The target was a DUF1902 domain-containing protein, and the binder was an antibody Fv. The site spread across helices, strands and loops, mixing charged and polar side chains with hydrophobic ones.

Target: MKPVQFLLRGYAEHKDGVWQAFCIDLCLAVQGESREEVIRKLHEQTYDYLKDIFEGEDYPYAAQLLARKAPLVQRLKYHYLAYREQVSRLRDVFTFKDAMPLKLA

Starting design: VH: EVQLQQSGPELVKPGASVKISCKASGYTSTVKNMHWVKQSHGKSLEWVGYTYGSRGNTGYNQKFKSKATLTLDNSSRTAYMELRSLTSEDSAVYYCVRFEFVGLGFTLMYWGQGTTLTVSS VL: DIKMTQSPSSMYASLGERVTITCKASQGIYDLLSWFQQKPGKSPKTLIYRTSNLADGVPSRFSGSGSGQDYSLTISSLEYEDMGIYYCLQLGSLPQTFGAGTKLELK

Here is the predicted structure of the unmutated complex.
């Protein structure tokens, strides 16, 4: 069985005492109390989103839901932050680009 | 064509708890997300929080984190908001709001009919 | 939290008049702004999503514009059925936050 994968791209930032993380390819967002928690929550939310599309009642809307990207300005911010991280370490913001396996039945 | 039907009005005493329900029906029938909004008499609307997905991930406006508990029952297509330690400040109309994702990263909102909560001694 | 400053708080306008309502965000919200209308005793109805897109069934006299921190809703020619309270909502950051509302009344 060949695994299906999704490339989870986005960034997280710490503002006003809370972390928020954004998926730029599906325009999803979560909040959490730590870097680890916010990334875990985003992975879980993204997994549930995709599972509802491929194995759930959202299947008739798959084309629309898979094309739902973040606004252009937010996507540009991701690329800017990814570049900034190559030059310096950032404490209150980071990017991520994680392969996320999908176990579809 | 999503329809959200909330439980009826509540009259409760200070210090009690109440559980408001919101059942989704219509074309998109699963409850994958539900947001909750408080509308105080003559005041702006305030976002309370959300539930999402089969694992019941939640996010709260910090103002409501100690007041509200949000849950989601996907099998019955019903979302719940429990408000505890009620005071007169909690008297308001509460709405559930379903966010429908439309193409190009857009979000369209469908609102329930509202549940009036009156807290009086 | 992102503060949404909505102006005016109330206004009177005549039938056929062009009406403009504004919202200013305290920081950028990535154009993720919705407008909705609420009539007395009724639940809100979405008019505009992502700044400028009309929701299904909303008359073409409604339009939205803006970017960054500054957004507006325009009714090109006011009709009697447009009376009510109008709100903006930012969806760019959690917690999501609303404007204080604009009550639109017939002159």
């Amino acid at each position: 069985m060949k695994p299906v994968q999704f490339l989870l791209r986005g960034y997280a930032e710490h503002k006003d005492g809370v972390w928020q993380a954004f998926c730029i390819d599906l325009c999803l967002a979560v909040q959490g109390e730590s870097r680890e928690e916010v990334i875990r929550k985003l992975h879980e939310q993204t997994y549930d989103y995709l599972k509802d599309i491929f194995e759930g009642e959202d299947y008739p809307y798959a084309a629309q839901l898979l094309a739902r990207k973040a606004p252009l300005v937010q996507r540009l911010k991701y690329h800017y932050l990814a570049y900034r991280e190559q030059v310096s370490r950032l404490r209150d913001v980071f990017t991520f680009k994680d392969a996320m396996p999908l176990k579809l039945a | 064509e999503v329809q959200l039907q909330q439980s009826g009005p509540e009259l409760v005493k200070p210090g009690a708890s109440v559980k408001i329900s919101c059942k989704a029906s219509g074309y998109t029938s699963t409850v994958k997300n539900m947001h909750w909004v408080k509308q105080s008499h003559g005041k702006s609307l305030e976002w309370v929080g959300y539930t999402y997905g089969s694992r019941g991930n939640t996010g709260y406006n910090q103002k409501f984190k100690s007041k509200a508990t949000l849950t989601l029952d996907n099998s019955s297509r019903t979302a719940y908001m429990e408000l505890r330690s009620l005071t007169s400040e909690d008297s308001a109309v509460y709405y559930c709001v379903r966010f429908e994702f439309v193409g190009l990263g857009f979000t369209l909102m469908y609102w329930g009919q509202g549940t009036t909560l009156t807290v009086s001694s | 939290d992102i503060k949404m400053t909505q102006s005016p708080s109330s206004m009177y306008a005549s039938l056929g008049e062009r009406v403009t309502i504004t919202c200013k965000a305290s920081q950028g919200i990535y154009d993720l702004l919705s407008w909705f209308q609420q009539k007395p005793g009724k639940s809100p109805k979405t008019l505009i999503y992502r700044t400028s897109n009309l929701a299904d069934g909303v008359p073409s006299r409604f339009s939205g514009s803006g970017s960054g921190q500054d957004y507006s809703l325009t009714i090109s020619s006011l009709e009697y059925e447009d009376m009510g309270i109008y709100y903006c909502l930012q969806l760019g950051s959690l917690p999501q936050t609303f404007g204080a509302g604009t009550k639109l009344e017939l002159k």

All structures and binding changes here came from computation, and none was measured at the bench. Numbering runs sequentially along each chain. Binder residues are marked VH or VL, and unmarked residues are the target's. Each trial was compared with the baseline, the best design up to then.

Trial 1 made the swap VL p.Tyr30Asn in CDR-L1, where tyrosine had rested against Pro71, Val73 and Gln74 and hydrogen-bonded to Lys77. Predicted affinity decreased. The variant could not be placed reliably on the target. Asparagine can form hydrogen bonds, but probably lacked the reach and broad face to cover this patch.

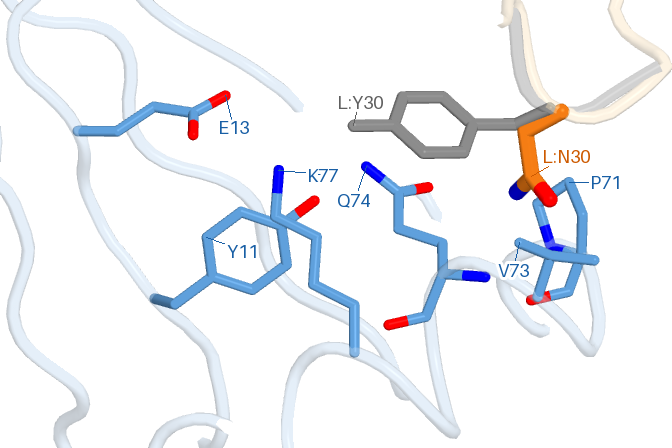
VL p.Tyr30Asn overlaid on the baseline pose near Pro71, Val73, Gln74 and Lys77, with the old side chain gray, the new one orange and target residues blue. In every panel, a dashed line is a polar contact in that particular model; a bond that most other predictions lack is treated as absent in the text.

Trial 2 tested VH p.Tyr27Phe, at a CDR-H1 residue that only grazed Tyr61. Computed binding stayed about level. Phenylalanine made no consistent contact, suggesting that the hydroxyl had contributed little.

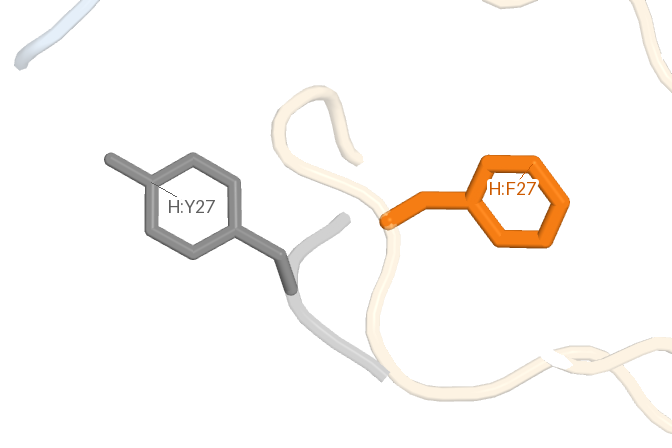
VH p.Tyr27Phe, with no target residue close enough to draw.

In trial 3, VH p.Lys32Gly removed a CDR-H1 side chain that lay against Asp52 and formed a salt bridge with Asp58. The design was predicted to bind more weakly, and its position became uncertain. Losing a positive charge beside these carboxylates was a plausible cause, though glycine may also have loosened the loop.

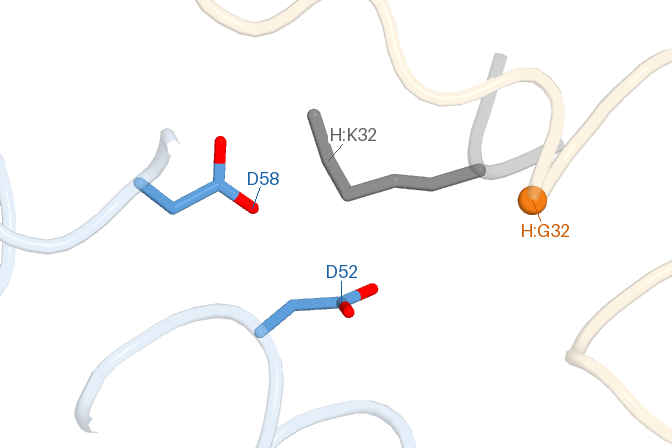
VH p.Lys32Gly near Asp52 and Asp58.

Trial 4 introduced VH p.Asn57Tyr in CDR-H2, where asparagine lightly brushed Lys41, Glu44 and Gln45. Computed binding went down sharply. No dependable pose emerged; perhaps the ring needed more room than this helix face allowed.

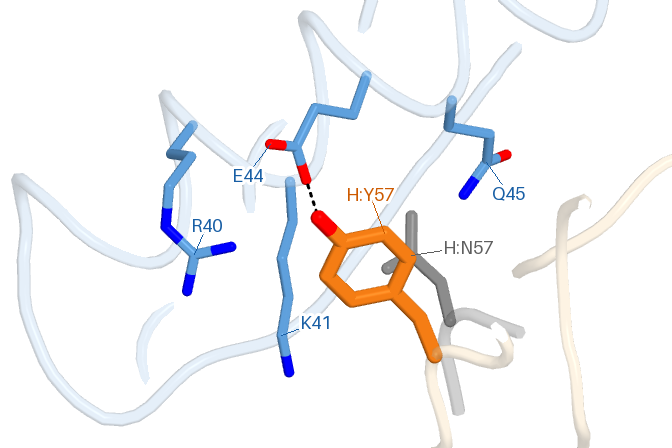
VH p.Asn57Tyr beside Arg40, Lys41, Glu44 and Gln45.

Trial 5 combined VH p.Leu104Val, p.Phe106Thr and p.Thr107Ile in CDR-H3 with VL p.Leu32Glu. VH Leu104 had skimmed Arg68 and Lys69, VH Phe106 had skimmed Arg68, VH Thr107 had hydrogen-bonded to Arg68, and VL Leu32 had leaned on Pro71. The set was expected to hurt badly, and the docking was unresolved. Removing a hydrogen-bonding hydroxyl or putting charge against proline could have contributed, but no swap could be singled out.

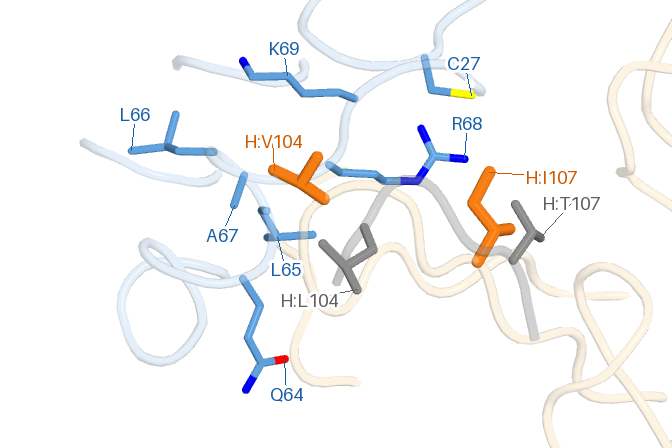
VH p.Leu104Val and p.Thr107Ile overlaid on the baseline pose near Arg68 and Lys69.

Trial 6 applied VL p.Tyr30Ser to the ring that spanned Pro71, Val73 and Gln74 and bonded to Lys77. Predicted affinity fell steeply, again without a trustworthy pose. Serine kept a hydroxyl on a much shorter side chain, so, as with asparagine, polarity seemed no substitute for the ring.

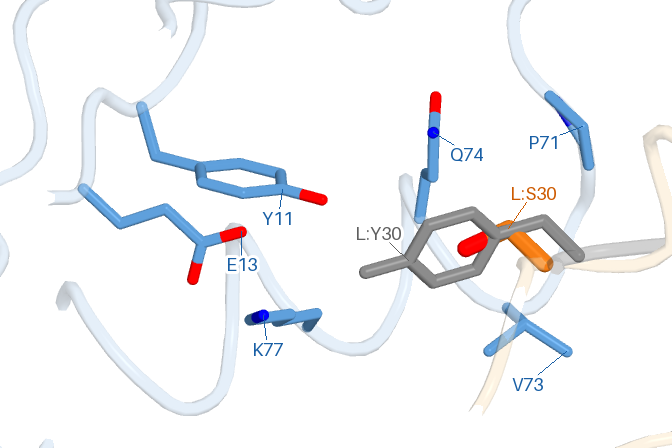
VL p.Tyr30Ser near Pro71, Val73, Gln74 and Lys77.

Trial 7 placed an acid at the edge of Tyr61 through VH p.Tyr27Glu. The swap was expected neither to help nor to hurt. Glutamate found no lasting partner, while elsewhere VL Arg50 gained a hydrogen bond to the Lys69 backbone. Tolerance of both phenylalanine and glutamate suggested a peripheral position.

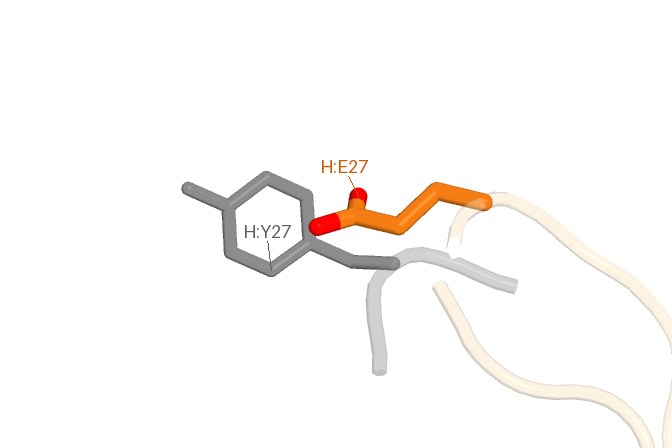
VH p.Tyr27Glu, with no target residue within drawing range.

Trial 8 made VH p.Leu104Gly, removing a side chain only loosely in touch with Arg68 and Lys69. Computed binding hardly moved. Glycine held no regular contact, so the leucine had probably supplied little.

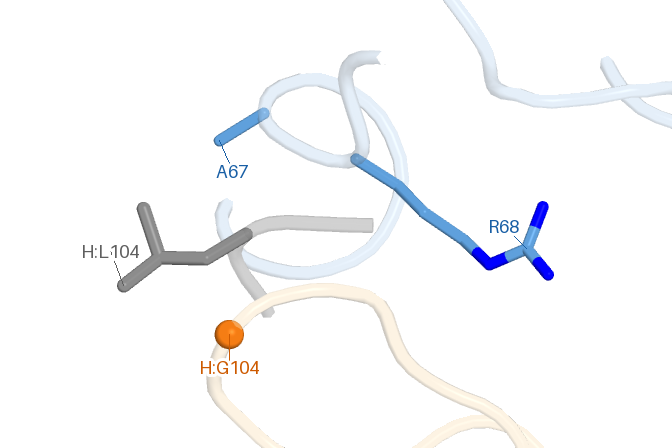
VH p.Leu104Gly near Ala67 and Arg68.

Trial 9 grouped VH p.Tyr50Arg and p.Tyr52Trp with VL p.Gly92Ala and p.Leu94Asn. VH Tyr50 had lightly touched Ala29, Val30, Gln31 and Gln45, and VH Tyr52 had rested on Gln45. VL Gly92 had grazed Phe22, while VL Leu94 had covered Val30 and Gln31, its backbone hydrogen-bonded to Gln20. The variant was predicted to bind far more weakly and had no settled placement. Added charge, extra bulk and lost hydrophobic surface were all possible causes.

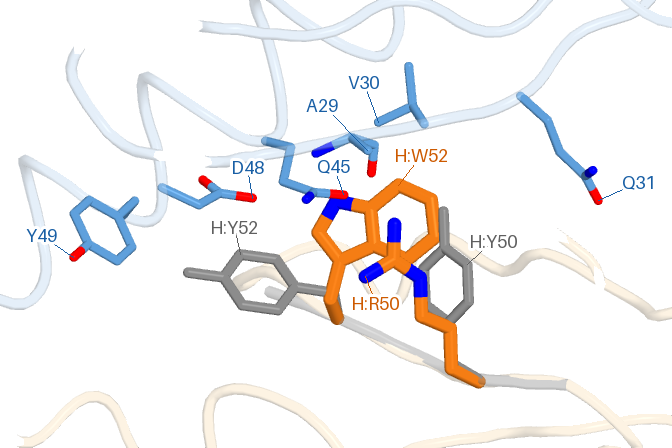
VH p.Tyr52Trp and p.Tyr50Arg overlaid on the baseline pose near Gln31, Gln45 and Tyr49.

Trial 10 changed that CDR-L3 leucine alone, with VL p.Leu94Ala shortening the side chain over Val30 and Gln31. Computed binding dropped heavily, and the pose was left in doubt. Alanine could still offer a backbone bond to Gln20, so lost side-chain packing was the likelier explanation.

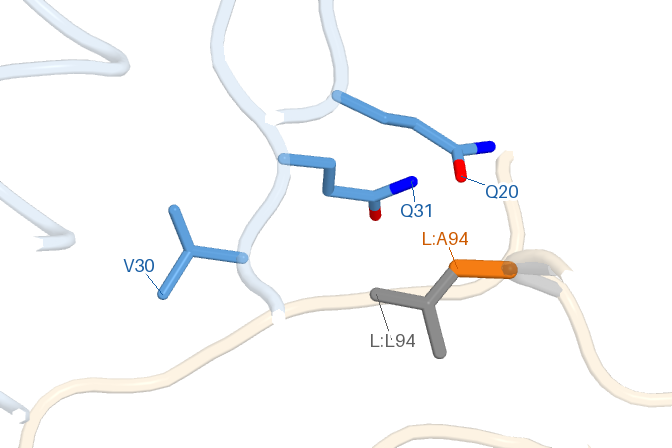
VL p.Leu94Ala overlaid on the baseline pose beside Gln20, Val30 and Gln31.

In trial 11, VH p.Tyr52Phe took the hydroxyl off the CDR-H2 ring lying against Gln45. Predicted affinity increased, and this became the baseline. Phenylalanine kept Gln45 and also reached Tyr49, while the VH Val31 backbone gained a hydrogen bond to Asp58. A hydroxyl is costly to bury without a partner, which may explain why the plain ring fitted better.

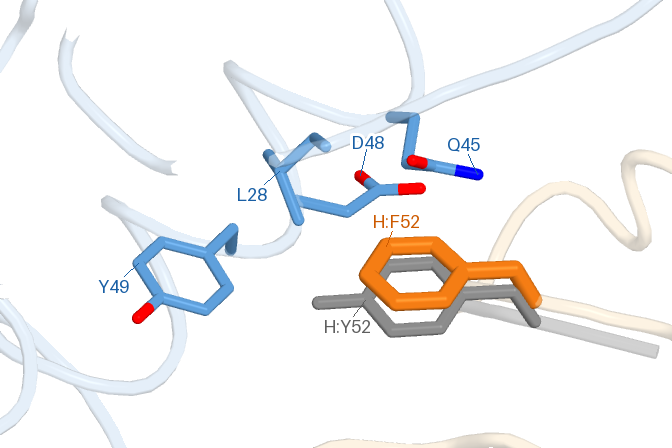
VH p.Tyr52Phe among Leu28, Gln45, Asp48 and Tyr49.

Trial 12 tested VL p.Leu94Phe. In the new baseline, leucine lay across Ala29, Val30 and Gln31 and kept its backbone bond to Gln20. The design was predicted to bind much more tightly, and the swap was carried forward. Phenylalanine had the same partners. Elsewhere, VH Tyr50 gained a hydrogen bond to the Gln31 backbone, VH Asn57 settled against Lys41, and VL Gln27 bonded to Lys15. Taken with the alanine result, this suggested that a larger hydrophobic face covered the strand better and steadied the surrounding interface.

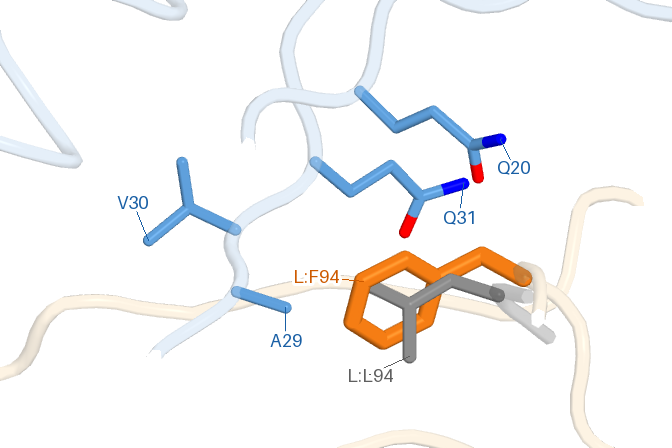
VL p.Leu94Phe against Gln20, Ala29, Val30 and Gln31.

Trial 13 used VL p.Leu32Val to shorten the CDR-L1 residue leaning on Pro71. Predicted affinity was essentially unchanged, and the baseline stood. Valine only brushed the proline, so close packing from this position appeared dispensable.

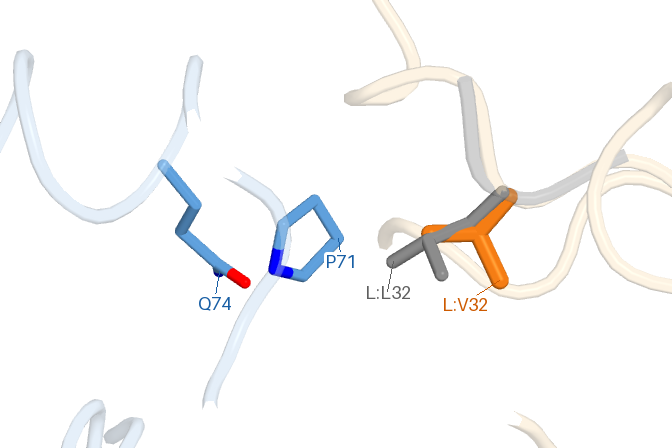
VL p.Leu32Val near Pro71 and Gln74.

Trial 14 introduced VH p.Gly105Gln, where glycine had faint contact with Cys27, Arg68 and Lys69. Computed binding held steady. Glutamine merely skimmed Arg68, and VH Ser29 gained a hydrogen bond to Asp58. The added side chain seemed to be accommodated without finding a useful partner.

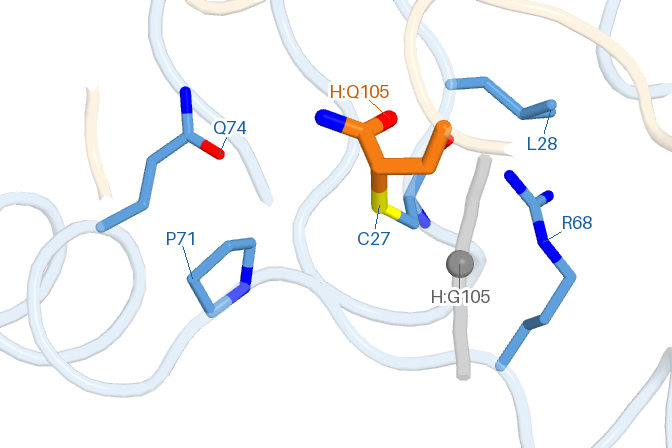
VH p.Gly105Gln near Cys27, Leu28 and Arg68.

Trial 15 joined VH p.Ser54Lys, p.Gly59Ala and p.Phe101Met with VL p.Tyr30Arg. VH Ser54 had grazed Asp48, VH Gly59 had grazed Gln31, and VH Phe101 had pressed against Arg68. VL Tyr30 had covered Pro71, Val73, Gln74 and Lys77, hydrogen-bonding to the lysine. Predicted affinity decreased greatly, and the pose shifted. VH Lys54 formed a salt bridge with Asp52, VH Ala59 met Ala29 and Gln31, and VH Met101 reached Leu26, Ile53 and Leu66. VL Arg30 lay against Ile24, near the like charge of Arg9. VH Tyr50 and VH Asn57 lost hydrogen bonds to the target backbone, and VH Arg55 left Glu44. The new contacts apparently could not repay these losses. Removing VL Tyr30 was a suspect, given the earlier trials, but was not isolated here.

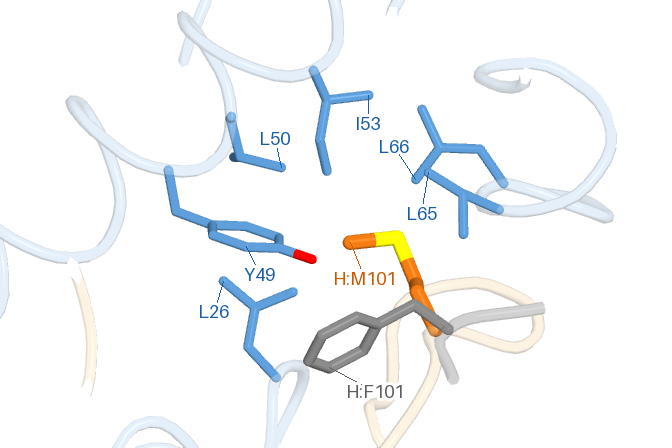
VH p.Phe101Met in the new pose, with the old binder overlaid, near Leu26, Ile53 and Leu66.

Trial 16 made VH p.Ser29His at a CDR-H1 residue resting on Tyr61. No real change in binding was predicted, and the swap was not kept. Histidine touched Leu65 as well as Tyr61, but that extra contact seemed to add little.

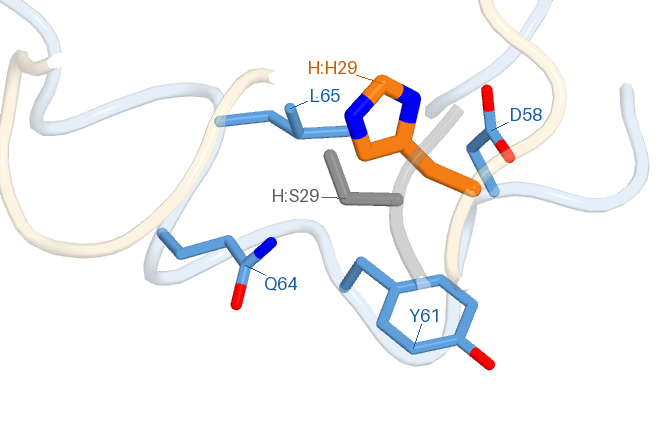
VH p.Ser29His near Asp58, Tyr61, Gln64 and Leu65.

Trial 17 combined VH p.Val31Tyr, p.Lys32Arg, p.Gly59Leu and p.Val102Asp. VH Val31 had sat against Tyr49, its backbone bonded to Asp58. The others had only marginal contacts: VH Lys32 with Asp52 and Glu57, VH Gly59 with Gln31, and VH Val102 with Gln64 and Arg68. Computed binding went far down, leaving no credible pose. Crowding by larger side chains or the new charge may have been responsible, though the effects could not be separated.

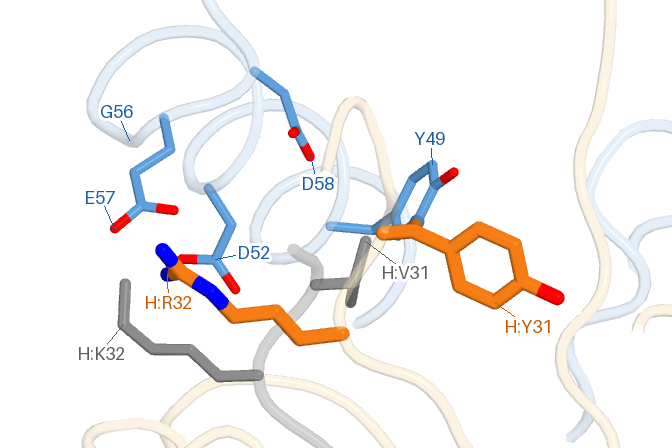
VH p.Val31Tyr and p.Lys32Arg near Tyr49, Asp52, Glu57 and Asp58.

Trial 18 brought together VH p.Arg55Lys and VL p.Gly92Ala, p.Ser93Gly and p.Gln96Arg. VH Arg55 had lain against Glu44, VL Gly92 had brushed Phe22, VL Ser93 had hydrogen-bonded to Gln20, and VL Gln96 had lacked a regular partner. The set was expected to help, and all four swaps were kept. VH Lys55 stayed on Glu44, while VL Ala92, VL Gly93 and VL Arg96 lightly touched Phe22, Gln20 and Ala29, respectively. The serine's hydrogen bond disappeared, as did one from VH Asn57 to the Lys41 backbone. The contacts did not explain the gain, and no single swap could be credited.

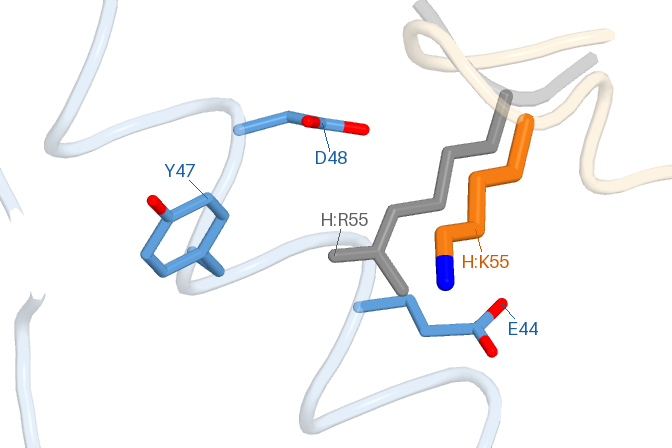
VH p.Arg55Lys near Glu44, Tyr47 and Asp48.

That variant was the best overall, predicted to bind far more tightly than the start, with a confidently modelled interface. It carried VH p.Tyr52Phe and p.Arg55Lys, and VL p.Gly92Ala, p.Ser93Gly, p.Leu94Phe and p.Gln96Arg.

Final design: VH: EVQLQQSGPELVKPGASVKISCKASGYTSTVKNMHWVKQSHGKSLEWVGYTFGSKGNTGYNQKFKSKATLTLDNSSRTAYMELRSLTSEDSAVYYCVRFEFVGLGFTLMYWGQGTTLTVSS VL: DIKMTQSPSSMYASLGERVTITCKASQGIYDLLSWFQQKPGKSPKTLIYRTSNLADGVPSRFSGSGSGQDYSLTISSLEYEDMGIYYCLQLAGFPRTFGAGTKLELK

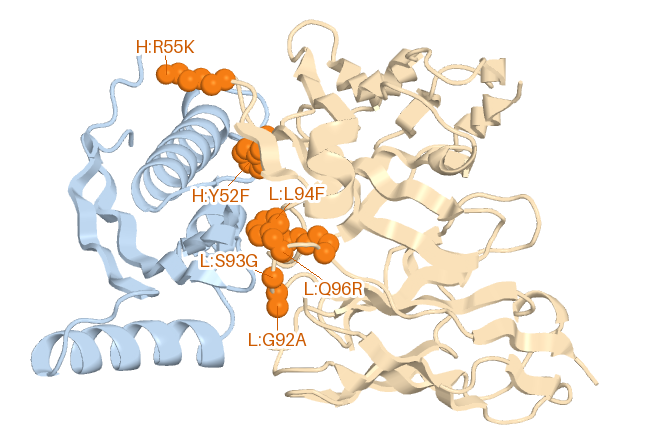
The final complex, with the target pale blue, the binder pale orange and side chains that differ from the start as orange spheres.

For this target, the predictions favored well-placed aromatic rings: phenylalanine at VL 94 over Ala29 to Gln31, tyrosine at VL 30 between Pro71 and Lys77, and phenylalanine at VH 52 against Gln45. They also favored keeping compact, polar VH Asn57 beside Lys41 and Glu44, and VH Lys32 near the acidic stretch from Asp52 to Asp58, although its contacts faded in later models.

The final model drew further support from VH Phe101 against Tyr49 and Arg68, a hydrogen bond from VH Tyr50 to the Gln31 backbone, and framework salt bridges from VH Lys65 to Glu33 and VH Arg77 to Glu57. None of these was tested alone.

The swaps tried singly at VH 27, 29, 104 and 105 and at VL 32 made little predicted difference. The predictions argued against small side chains at VL 30 or VL 94, glycine at VH 32, and a bulky ring at VH 57.